The starting design is a helical minibinder of 71 residues, directed at the NAD binding domain of a bacterial homoserine dehydrogenase.

Target sequence: MESVRVALLGAGRTGHAFLREMLGYDYIEVIGVCDLEEDAPGLEMARKNGLMTTLDPMELLSLGEQIDILVDLSGDLSQKRQIKDYFERIDNTHTIIMHDLVARLCISLATRQNCLLPTIHPADTGIGV

Starting binder sequence: SALERAIDRLQEKTEAARRTGSPEDVREAFDALDDVKREAFAAIDTEKDPELYRKLGIALLVASNVLYWNS

In silico complex, binder last:
């Protein structure tokens, strides 16, 4: 069976919900999860499921073309620039990067929320959404 | 429907942003995306047409990639 390899950048409230949904599908392979907060709920879930976790976004990006879809939930313009610069430097034209607004909309609808899940939880962690 | 009209506008504005990359076209595409967000939440319990949701998914996928690279 063909599968889609997904890397998740941002594992706060929205990232946790996104990861939980993705783990329910056999055709989705989560190959890495990143957040700057060691105790982010999505990182805890990733560890429980034996997934690769990191606190360093560059370690996640180093997976390169193994990533079919990178879900960038950071909402941070500096982080977006670093991601785009890195993929351009290694000539990665394979990876589709999902914009945080689109990712938040998709997961909010999938989980039947009546409003958009936040980019940043009230605690403001810079990446944790 | 209001949701379908919002999706159509998103597709139009996304294509403009893809073609030009201009800040104005990118801003208008984000505005259209916000309209889709609003209409999708308004319709979540009443809209059941699977073809409309397929159209929504395609439009969101294209917009996501275009807006990420142009913002």
């Amino acid at each position: 069976m063909e599968s889609v390899r997904v890397a998740l950048l941002g594992a706060g409230r929205t990232g946790h919900a996104f990861l939980r949904e993705m783990l329910g599908y056999d055709y989705i392979e989560v190959i890495g999860v990143c957040d700057l907060e060691e105790d982010a709920p999505g990182l805890e879930m990733a560890r429980k499921n034996g997934l690769m976790t990191t606190l360093d976004p560059m370690e996640l990006l180093s997976l390169g073309e193994q990533i079919d879809i990178l879900v960038d939930l950071s909402g941070d313009l500096s982080q977006k620039r670093q991601i785009k610069d890195y993929f351009e430097r290694i000539d990665n034209t394979h990876t589709i990067i999902m914009h945080d607004l689109v990712a938040r909309l998709c997961i909010s609808l999938a989980t039947r929320q009546n409003c958009l899940l936040p980019t940043i939880h009230p605690a403001d962690t810079g990446i944790g959404v | 429907s209001a949701l379908e009209r919002a999706i159509d506008r998103l597709q139009e504005k996304t294509e403009a942003a893809r073609r030009t990359g201009s800040p104005e076209d990118v801003r208008e595409a984000f505005d259209a995306l916000d309209d889709v967000k609003r209409e999708a939440f308004a319709a979540i319990d009443t809209e059941k047409d699977p073809e409309l949701y397929r159209k929504l998914g395609i439009a969101l996928l294209v917009a996501s990639n275009v807006l990420y690279w142009n913002s």

All structures here are predicted, and every change in binding is a computational judgment of them, not a measurement.

The binder's second helix lies along a largely hydrophobic target helix. Binder Leu33, Lys37, Ala40, Phe41 and Ile44 together cover target Leu101, Val102, Leu105, Leu109 and parts of the loop from Arg112 to Leu116. In the binder's following loop, Asp45 forms a salt bridge with target Arg112, while Lys48 brings a like charge near it.

On the binder's third helix, Ser64 hydrogen bonds to the backbone of target His99, Tyr68 hydrogen bonds to target Asp72, and Trp69 rests against target Lys84, Glu88 and Ile97. Each candidate carries swaps in the binder and is compared with the reference, the best design up to that point.

## Candidate 1: position 64

Tyrosine in place of Ser64 is predicted to impair binding. The serine sits against target Val102 while bonding to the His99 backbone, and with tyrosine the binder cannot be placed reliably. A ring is probably too bulky so near the target's main chain. The starting design remains the reference.

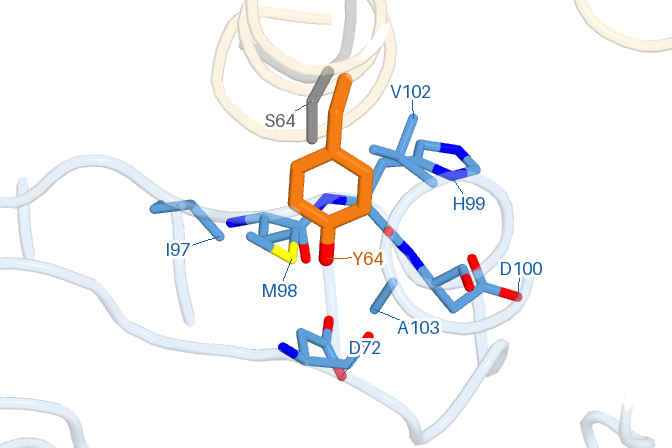
Tyrosine (orange) in place of Ser64 (gray), overlaid on the reference pose, with target residues including Ile97, His99 and Val102 in blue. Throughout, dashed lines are the polar contacts of just the one model drawn; the text goes by what most predictions agree on, which may be fewer bonds.

## Candidate 2: positions 34, 41, 44 and 69

With leucine in place of Asp34, leucine in place of Phe41, valine in place of Ile44 and arginine in place of Trp69, predicted affinity turns out much higher.

On the second helix, Leu34 only grazes target Leu101, where aspartate had no steady partner. Leu41 keeps target Leu105 and Asn114 through Leu116 but gives up Ser108 and Leu109, while Val44 keeps the isoleucine's contacts and adds target Asn114. Arg69 stays on target Ile97, trades Lys84 and Glu88 for Phe87, and hydrogen bonds to the backbone of Asn92 and Thr95. Arginine plausibly suits this spot because its long stem can pack while its tip donates to loop carbonyls.

Elsewhere, binder Phe30 shifts from target His99 to Leu101, binder Leu61 meets target Ile96, binder Ser64 gains a bond to the target's Ile97 backbone, and binder Tyr68 leaves target Lys84. No swap can be credited alone, and all four enter the reference.

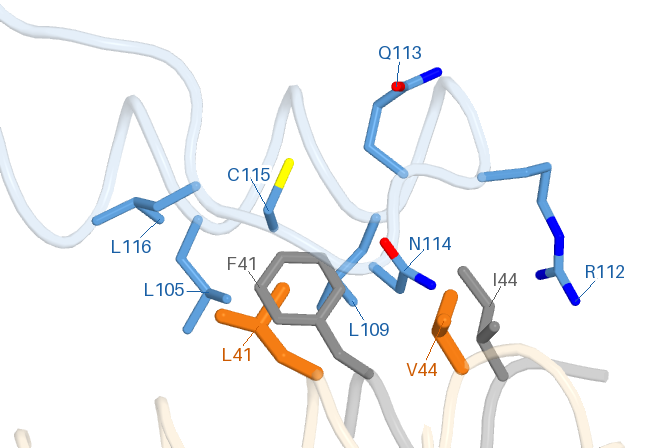
Leucine in place of Phe41 and valine in place of Ile44, beside target Leu105, Leu109 and Arg112 through Leu116.

## Candidate 3: position 67

With isoleucine in place of Leu67, the binder is expected to show a large gain in affinity over the reference. Neither side chain at this third-helix position touches the target steadily, so the contacts do not explain the gain. Ile67 is carried forward.

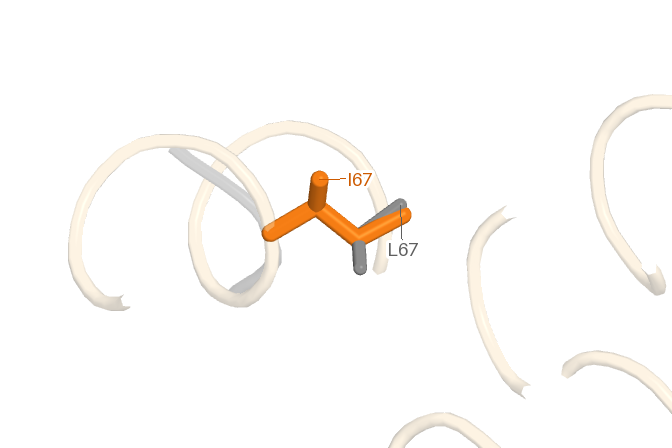
Isoleucine in place of Leu67, with no target residue near enough to draw.

## Candidate 4: positions 37 and 64

Leucine in place of Lys37 and valine in place of Ser64 bring a large predicted loss in complex formation. In the reference, Lys37 lies on target Leu105 and Ser64 bonds to the backbone of target Ile97 and His99. The candidate has no dependable bound pose. Valine's lack of a hydroxyl may contribute, but the swaps cannot be separated, and neither is kept.

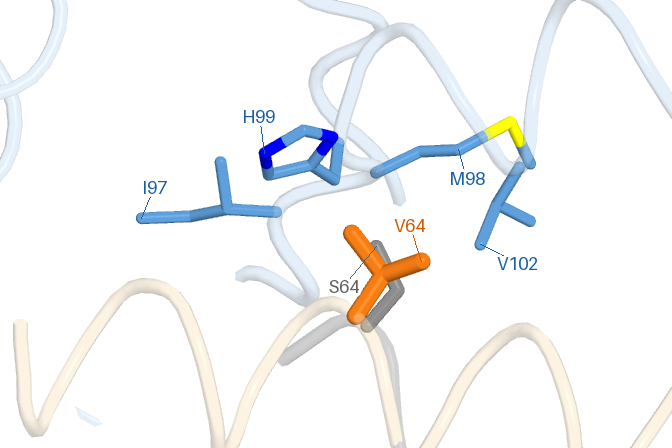
Valine in place of Ser64, overlaid on the reference pose near target Ile97, Met98, His99 and Val102.

## Candidate 5: positions 37, 56, 64 and 69

Introducing glutamate in place of both Lys37 and Leu56, alanine in place of Ser64 and serine in place of Arg69 is a major setback for modelled binding. No convincing complex emerges. The glutamates put negative charge near target Leu105 and Leu109, while the other swaps remove side chains that bond to target backbone. Any of these could be costly, and the reference stands.

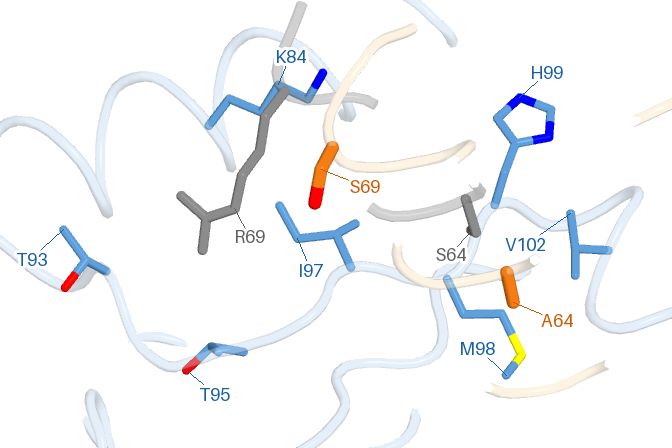
Serine in place of Arg69 and alanine in place of Ser64, with target Thr95, Ile97, His99 and Val102.

## Candidate 6: positions 45 and 68

Together, asparagine in place of Asp45 and arginine in place of Tyr68 are predicted to improve binding. Asp45 only brushes target Arg112 in the reference, whereas Asn45 hydrogen bonds to its backbone. Arg68 turns the tyrosine's hydrogen bond with target Asp72 into a salt bridge, keeping contact with Lys80, Ile97 and His99 but losing Ile83.

Binder Phe30 also regains target His99, and target Val102 now meets binder Leu60 instead of Ser64. The charge pair and the backbone bond are both plausible sources of the gain. Both swaps join the reference.

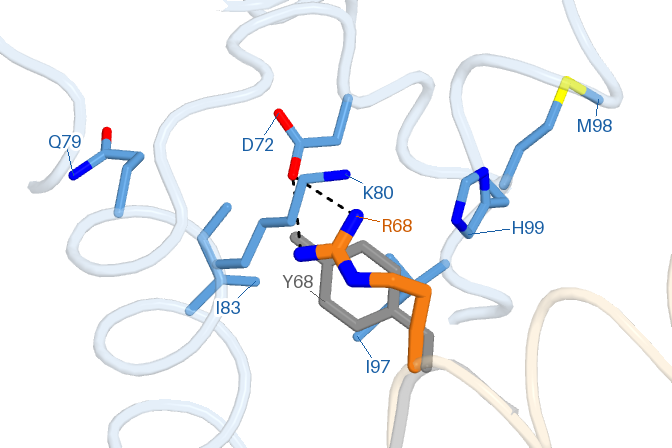
Arginine in place of Tyr68, among target Asp72, Lys80, Ile83, Ile97 and His99.

## Candidate 7: position 64

With tyrosine in place of Ser64, now in the updated reference, computed affinity turns out much lower. Here the serine fits against target Met98 and bonds to the His99 backbone. Tyrosine again leaves the pose uncertain, suggesting that the swaps adopted since have opened no room for it. Serine stays.

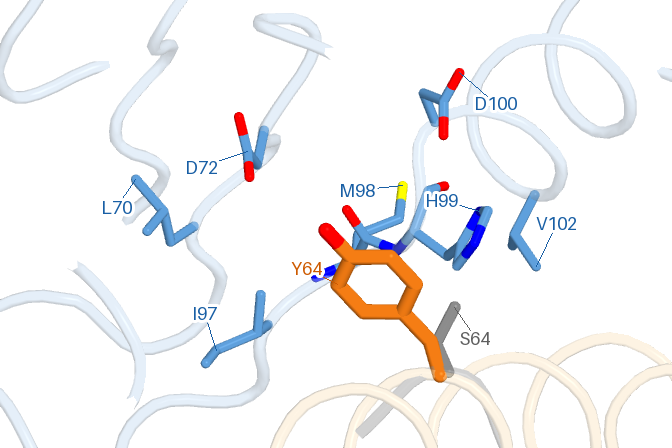
Tyrosine in place of Ser64, overlaid on the reference pose near target Asp72, Met98, His99 and Val102.

## Candidate 8: positions 37, 41, 44 and 69

With isoleucine in place of Lys37, serine in place of Leu41, tyrosine in place of Val44 and asparagine in place of Arg69, the binder is expected to show a large loss in affinity. Its new contacts cannot be assigned reliably. Serine probably covers target Leu105 and Leu116 poorly, tyrosine may crowd the Arg112 loop, and asparagine lacks arginine's reach. No single cause is isolated, and all four are dropped.

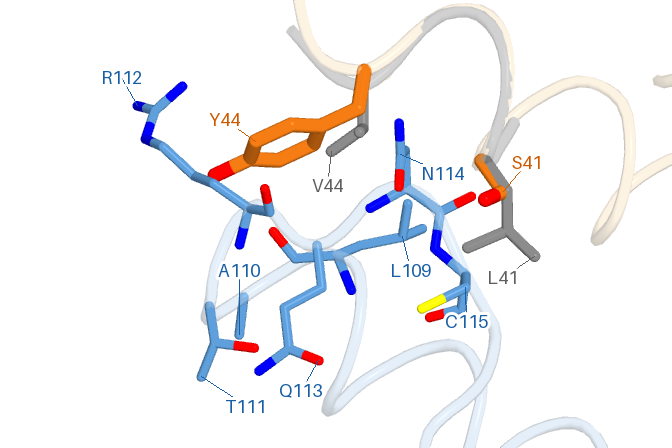
Tyrosine in place of Val44 and serine in place of Leu41, overlaid on the reference pose beside target Leu109 through Cys115.

## Candidate 9: positions 61, 64, 65 and 67

For arginine in place of Leu61, phenylalanine in place of Ser64, glycine in place of Asn65 and methionine in place of Ile67, the predicted consequence is a large loss of binding. These third-helix positions face target Ile96 through His99, where binder Ser64 and Asn65 bond to the backbone. The candidate finds no clear pose, perhaps because phenylalanine crowds the site or glycine loosens the helix. The reference is unchanged.

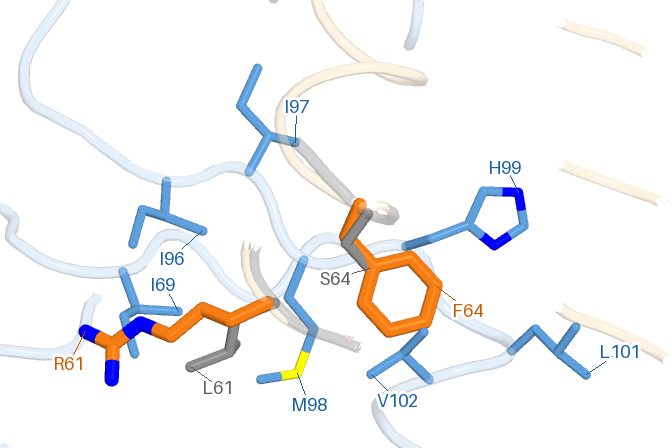
Phenylalanine in place of Ser64 and arginine in place of Leu61, overlaid on the reference pose near target Ile69 and Ile96 through His99.

## Candidate 10: positions 41 and 45

Introducing methionine in place of Leu41 and isoleucine in place of Asn45 is a severe setback for predicted binding. No trustworthy pose results. Flexible methionine may fit target Leu105 and the neighboring loop less well than leucine, and isoleucine's side chain cannot reproduce the hydrogen bond to target Arg112. Neither is retained.

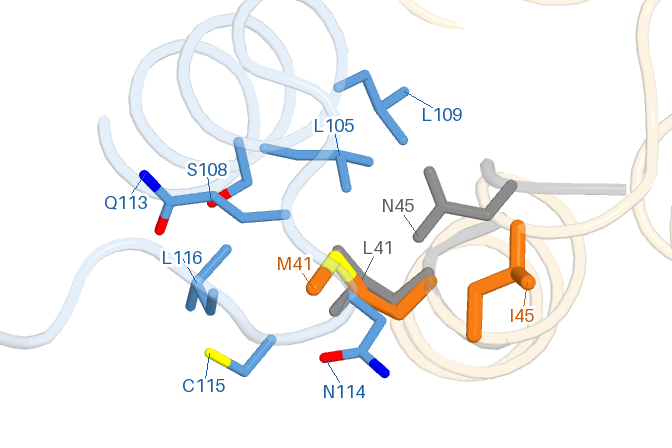
Methionine in place of Leu41 and isoleucine in place of Asn45, overlaid on the reference pose near target Leu105, Leu109 and Asn114.

## Candidate 11: positions 41, 48, 60 and 68

Phenylalanine in place of Leu41, alanine in place of Lys48, lysine in place of Leu60 and proline in place of Arg68 are predicted to impair binding greatly. The binder's placement becomes uncertain. Phe41 is accommodated in the starting design, so suspicion falls more on proline, which removes the salt bridge to target Asp72 and may distort the helix, and on lysine, which brings charge to target Val102 and Leu105. Any benefit from removing the charge near target Arg112 is hidden, and the reference holds.

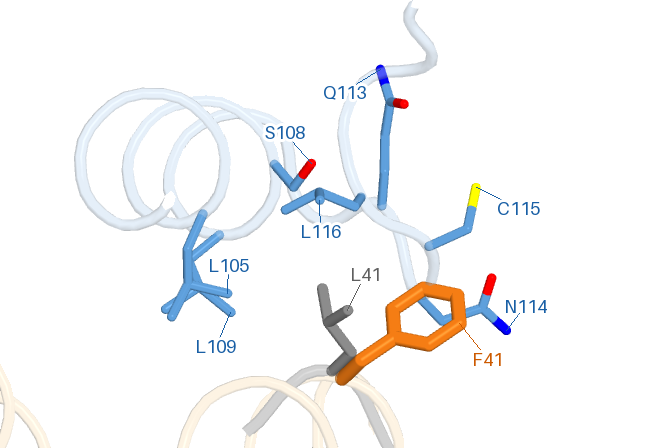
Phenylalanine in place of Leu41, overlaid on the reference pose near target Leu105, Ser108, Leu109 and Leu116.

## Candidate 12: positions 41 and 65

With proline in place of Leu41 and threonine in place of Asn65, modelled affinity turns out far lower. There is no reliable complex to inspect. Proline may bend the second helix where it meets target Leu105, and threonine may miss asparagine's bond to the target's Ile97 backbone. Both are discarded.

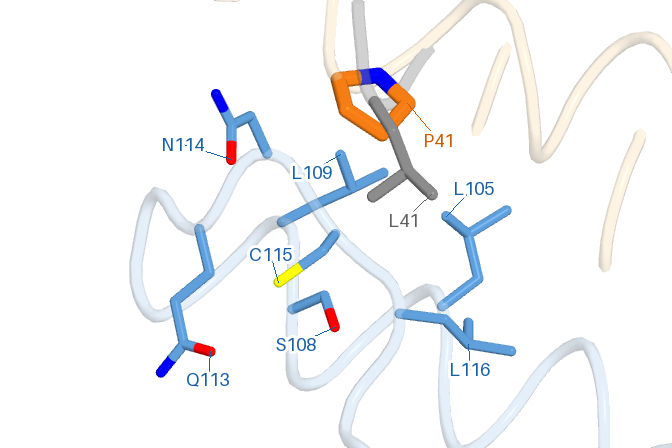
Proline in place of Leu41, overlaid on the reference pose near target Leu105 and Asn114 through Leu116.

## Candidate 13: position 65

With serine in place of Asn65, the binder is expected to show a large loss in affinity relative to the reference. Serine still touches target Ile96, but the hydrogen bond to the Ile97 backbone disappears. This single swap suggests that being polar is not enough here: the side chain must also reach the target strand. Asn65 stays.

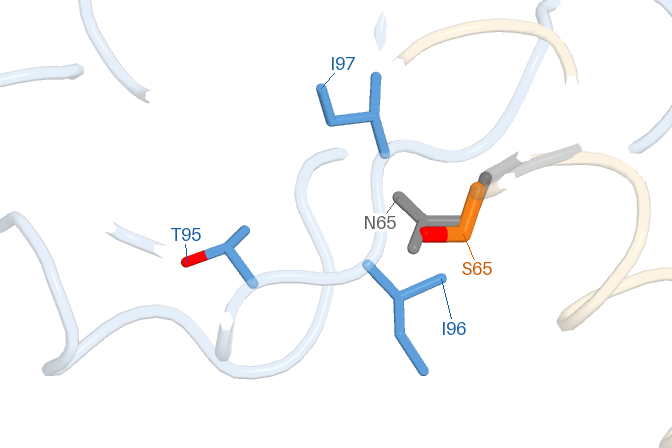
Serine in place of Asn65, beside target Thr95, Ile96 and Ile97.

## Candidate 14: positions 48 and 69

Tyrosine in place of Lys48 and histidine in place of Arg69 bring a large computed loss in complex formation. Although a like charge near target Arg112 is removed, no pose is well supported. Histidine is probably too short to span target Phe87 and the backbone of Asn92 and Thr95, though tyrosine could also be responsible. Neither is adopted.

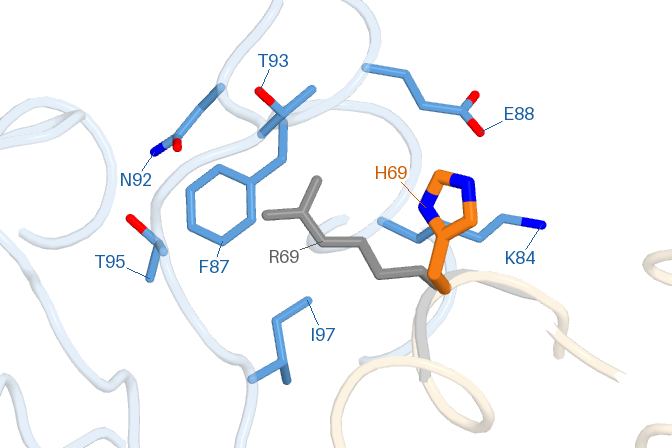
Histidine in place of Arg69, overlaid on the reference pose near target Phe87, Asn92, Thr95 and Ile97.

## Candidate 15: position 64

Asparagine in place of Ser64 is a major setback for predicted binding. Asparagine can form hydrogen bonds, yet it yields no credible pose. The space serine occupies beside target Met98 and His99 seems too tight for even this modest enlargement. The reference keeps serine.

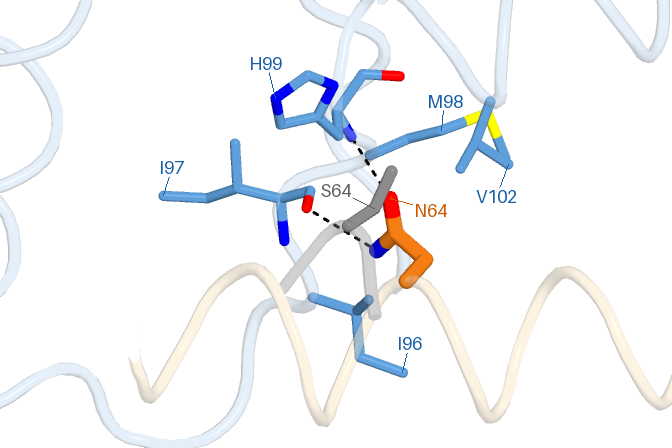
Asparagine in place of Ser64, with target Ile96 through His99 and Val102.

## Candidate 16: positions 37 and 60

Arginine in place of Lys37 and isoleucine in place of Leu60 are predicted to impair binding sharply. Both original residues lie against target Leu105, with Lys37 also reaching target Leu116 and Leu60 reaching target Val102. The candidate cannot be positioned with confidence. Since both swaps preserve chemical class, shape may matter at one or both sites. Neither is carried forward.

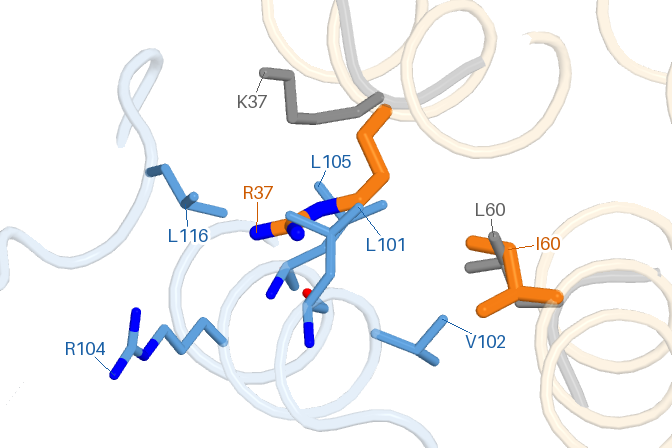
Arginine in place of Lys37 and isoleucine in place of Leu60, overlaid on the reference pose near target Val102, Leu105 and Leu116.

## Candidate 17: positions 41, 65, 69 and 71

With arginine in place of Leu41, serine in place of Asn65, tyrosine in place of Arg69 and asparagine in place of Ser71, predicted affinity turns out much lower. The bound arrangement is unresolved. Ser65 is already costly alone, Arg41 brings charge to a largely hydrophobic patch, and Tyr69 is unlikely to reproduce arginine's backbone bonds. The binder's terminal Ser71 only skims target Lys84, so its contacts offer little explanation. The reference stands.

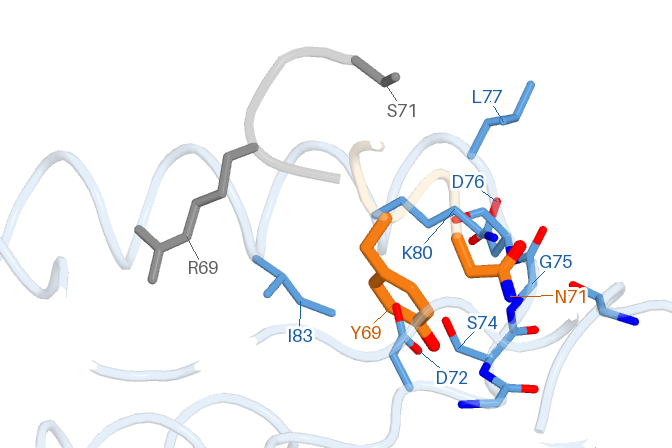
Tyrosine in place of Arg69 and asparagine in place of Ser71, overlaid on the reference pose with target Asp72, Lys80 and Ile83.

## The resulting design

Candidate 6 is the best overall, with a confidently modelled interface and far better predicted binding than the start. It carries Leu34, Leu41, Val44, Asn45, Ile67, Arg68 and Arg69.

Final binder sequence: SALERAIDRLQEKTEAARRTGSPEDVREAFDALLDVKREALAAVNTEKDPELYRKLGIALLVASNVIRRNS

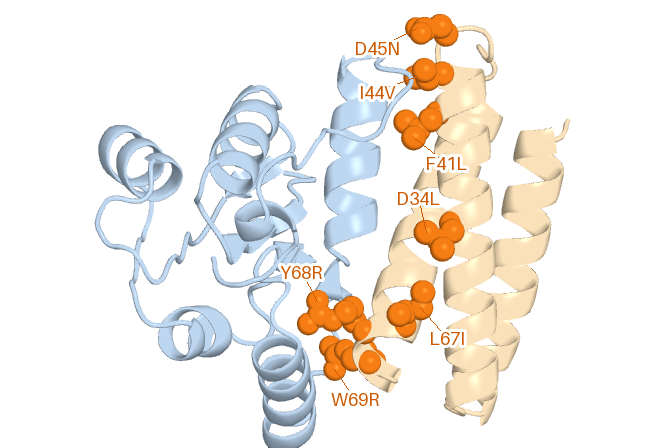
The whole final complex, with the target in pale blue, the binder in pale orange and side chains that differ from the start as orange spheres.

## What the target asks of a binder

The predictions favor close nonpolar packing over target Leu101, Val102, Leu105, Leu109 and Leu116, supplied by binder Phe30, Leu33, Ala40, Leu41, Val44, Leu60 and probably the stem of Lys37. They also favor isoleucine over leucine at binder position 67, for reasons the contacts do not reveal.

Beside that patch, they favor polar side chains sized to meet the target's backbone. The clearest cases, each tested by single swaps, are a small serine at 64 for target His99 and an asparagine at 65 for target Ile97. Combined swaps also support arginine at 69 for target Asn92 and Thr95, asparagine at 45 for target Arg112, and arginine at 68 to pair with the charge of target Asp72.

The predictions argue most directly against enlarging binder position 64 or shortening position 65. With less certainty, because the swaps come in groups, they also disfavor replacing Arg69, putting proline in the contacting helices, and placing charged residues at hydrophobic positions 41 and 60.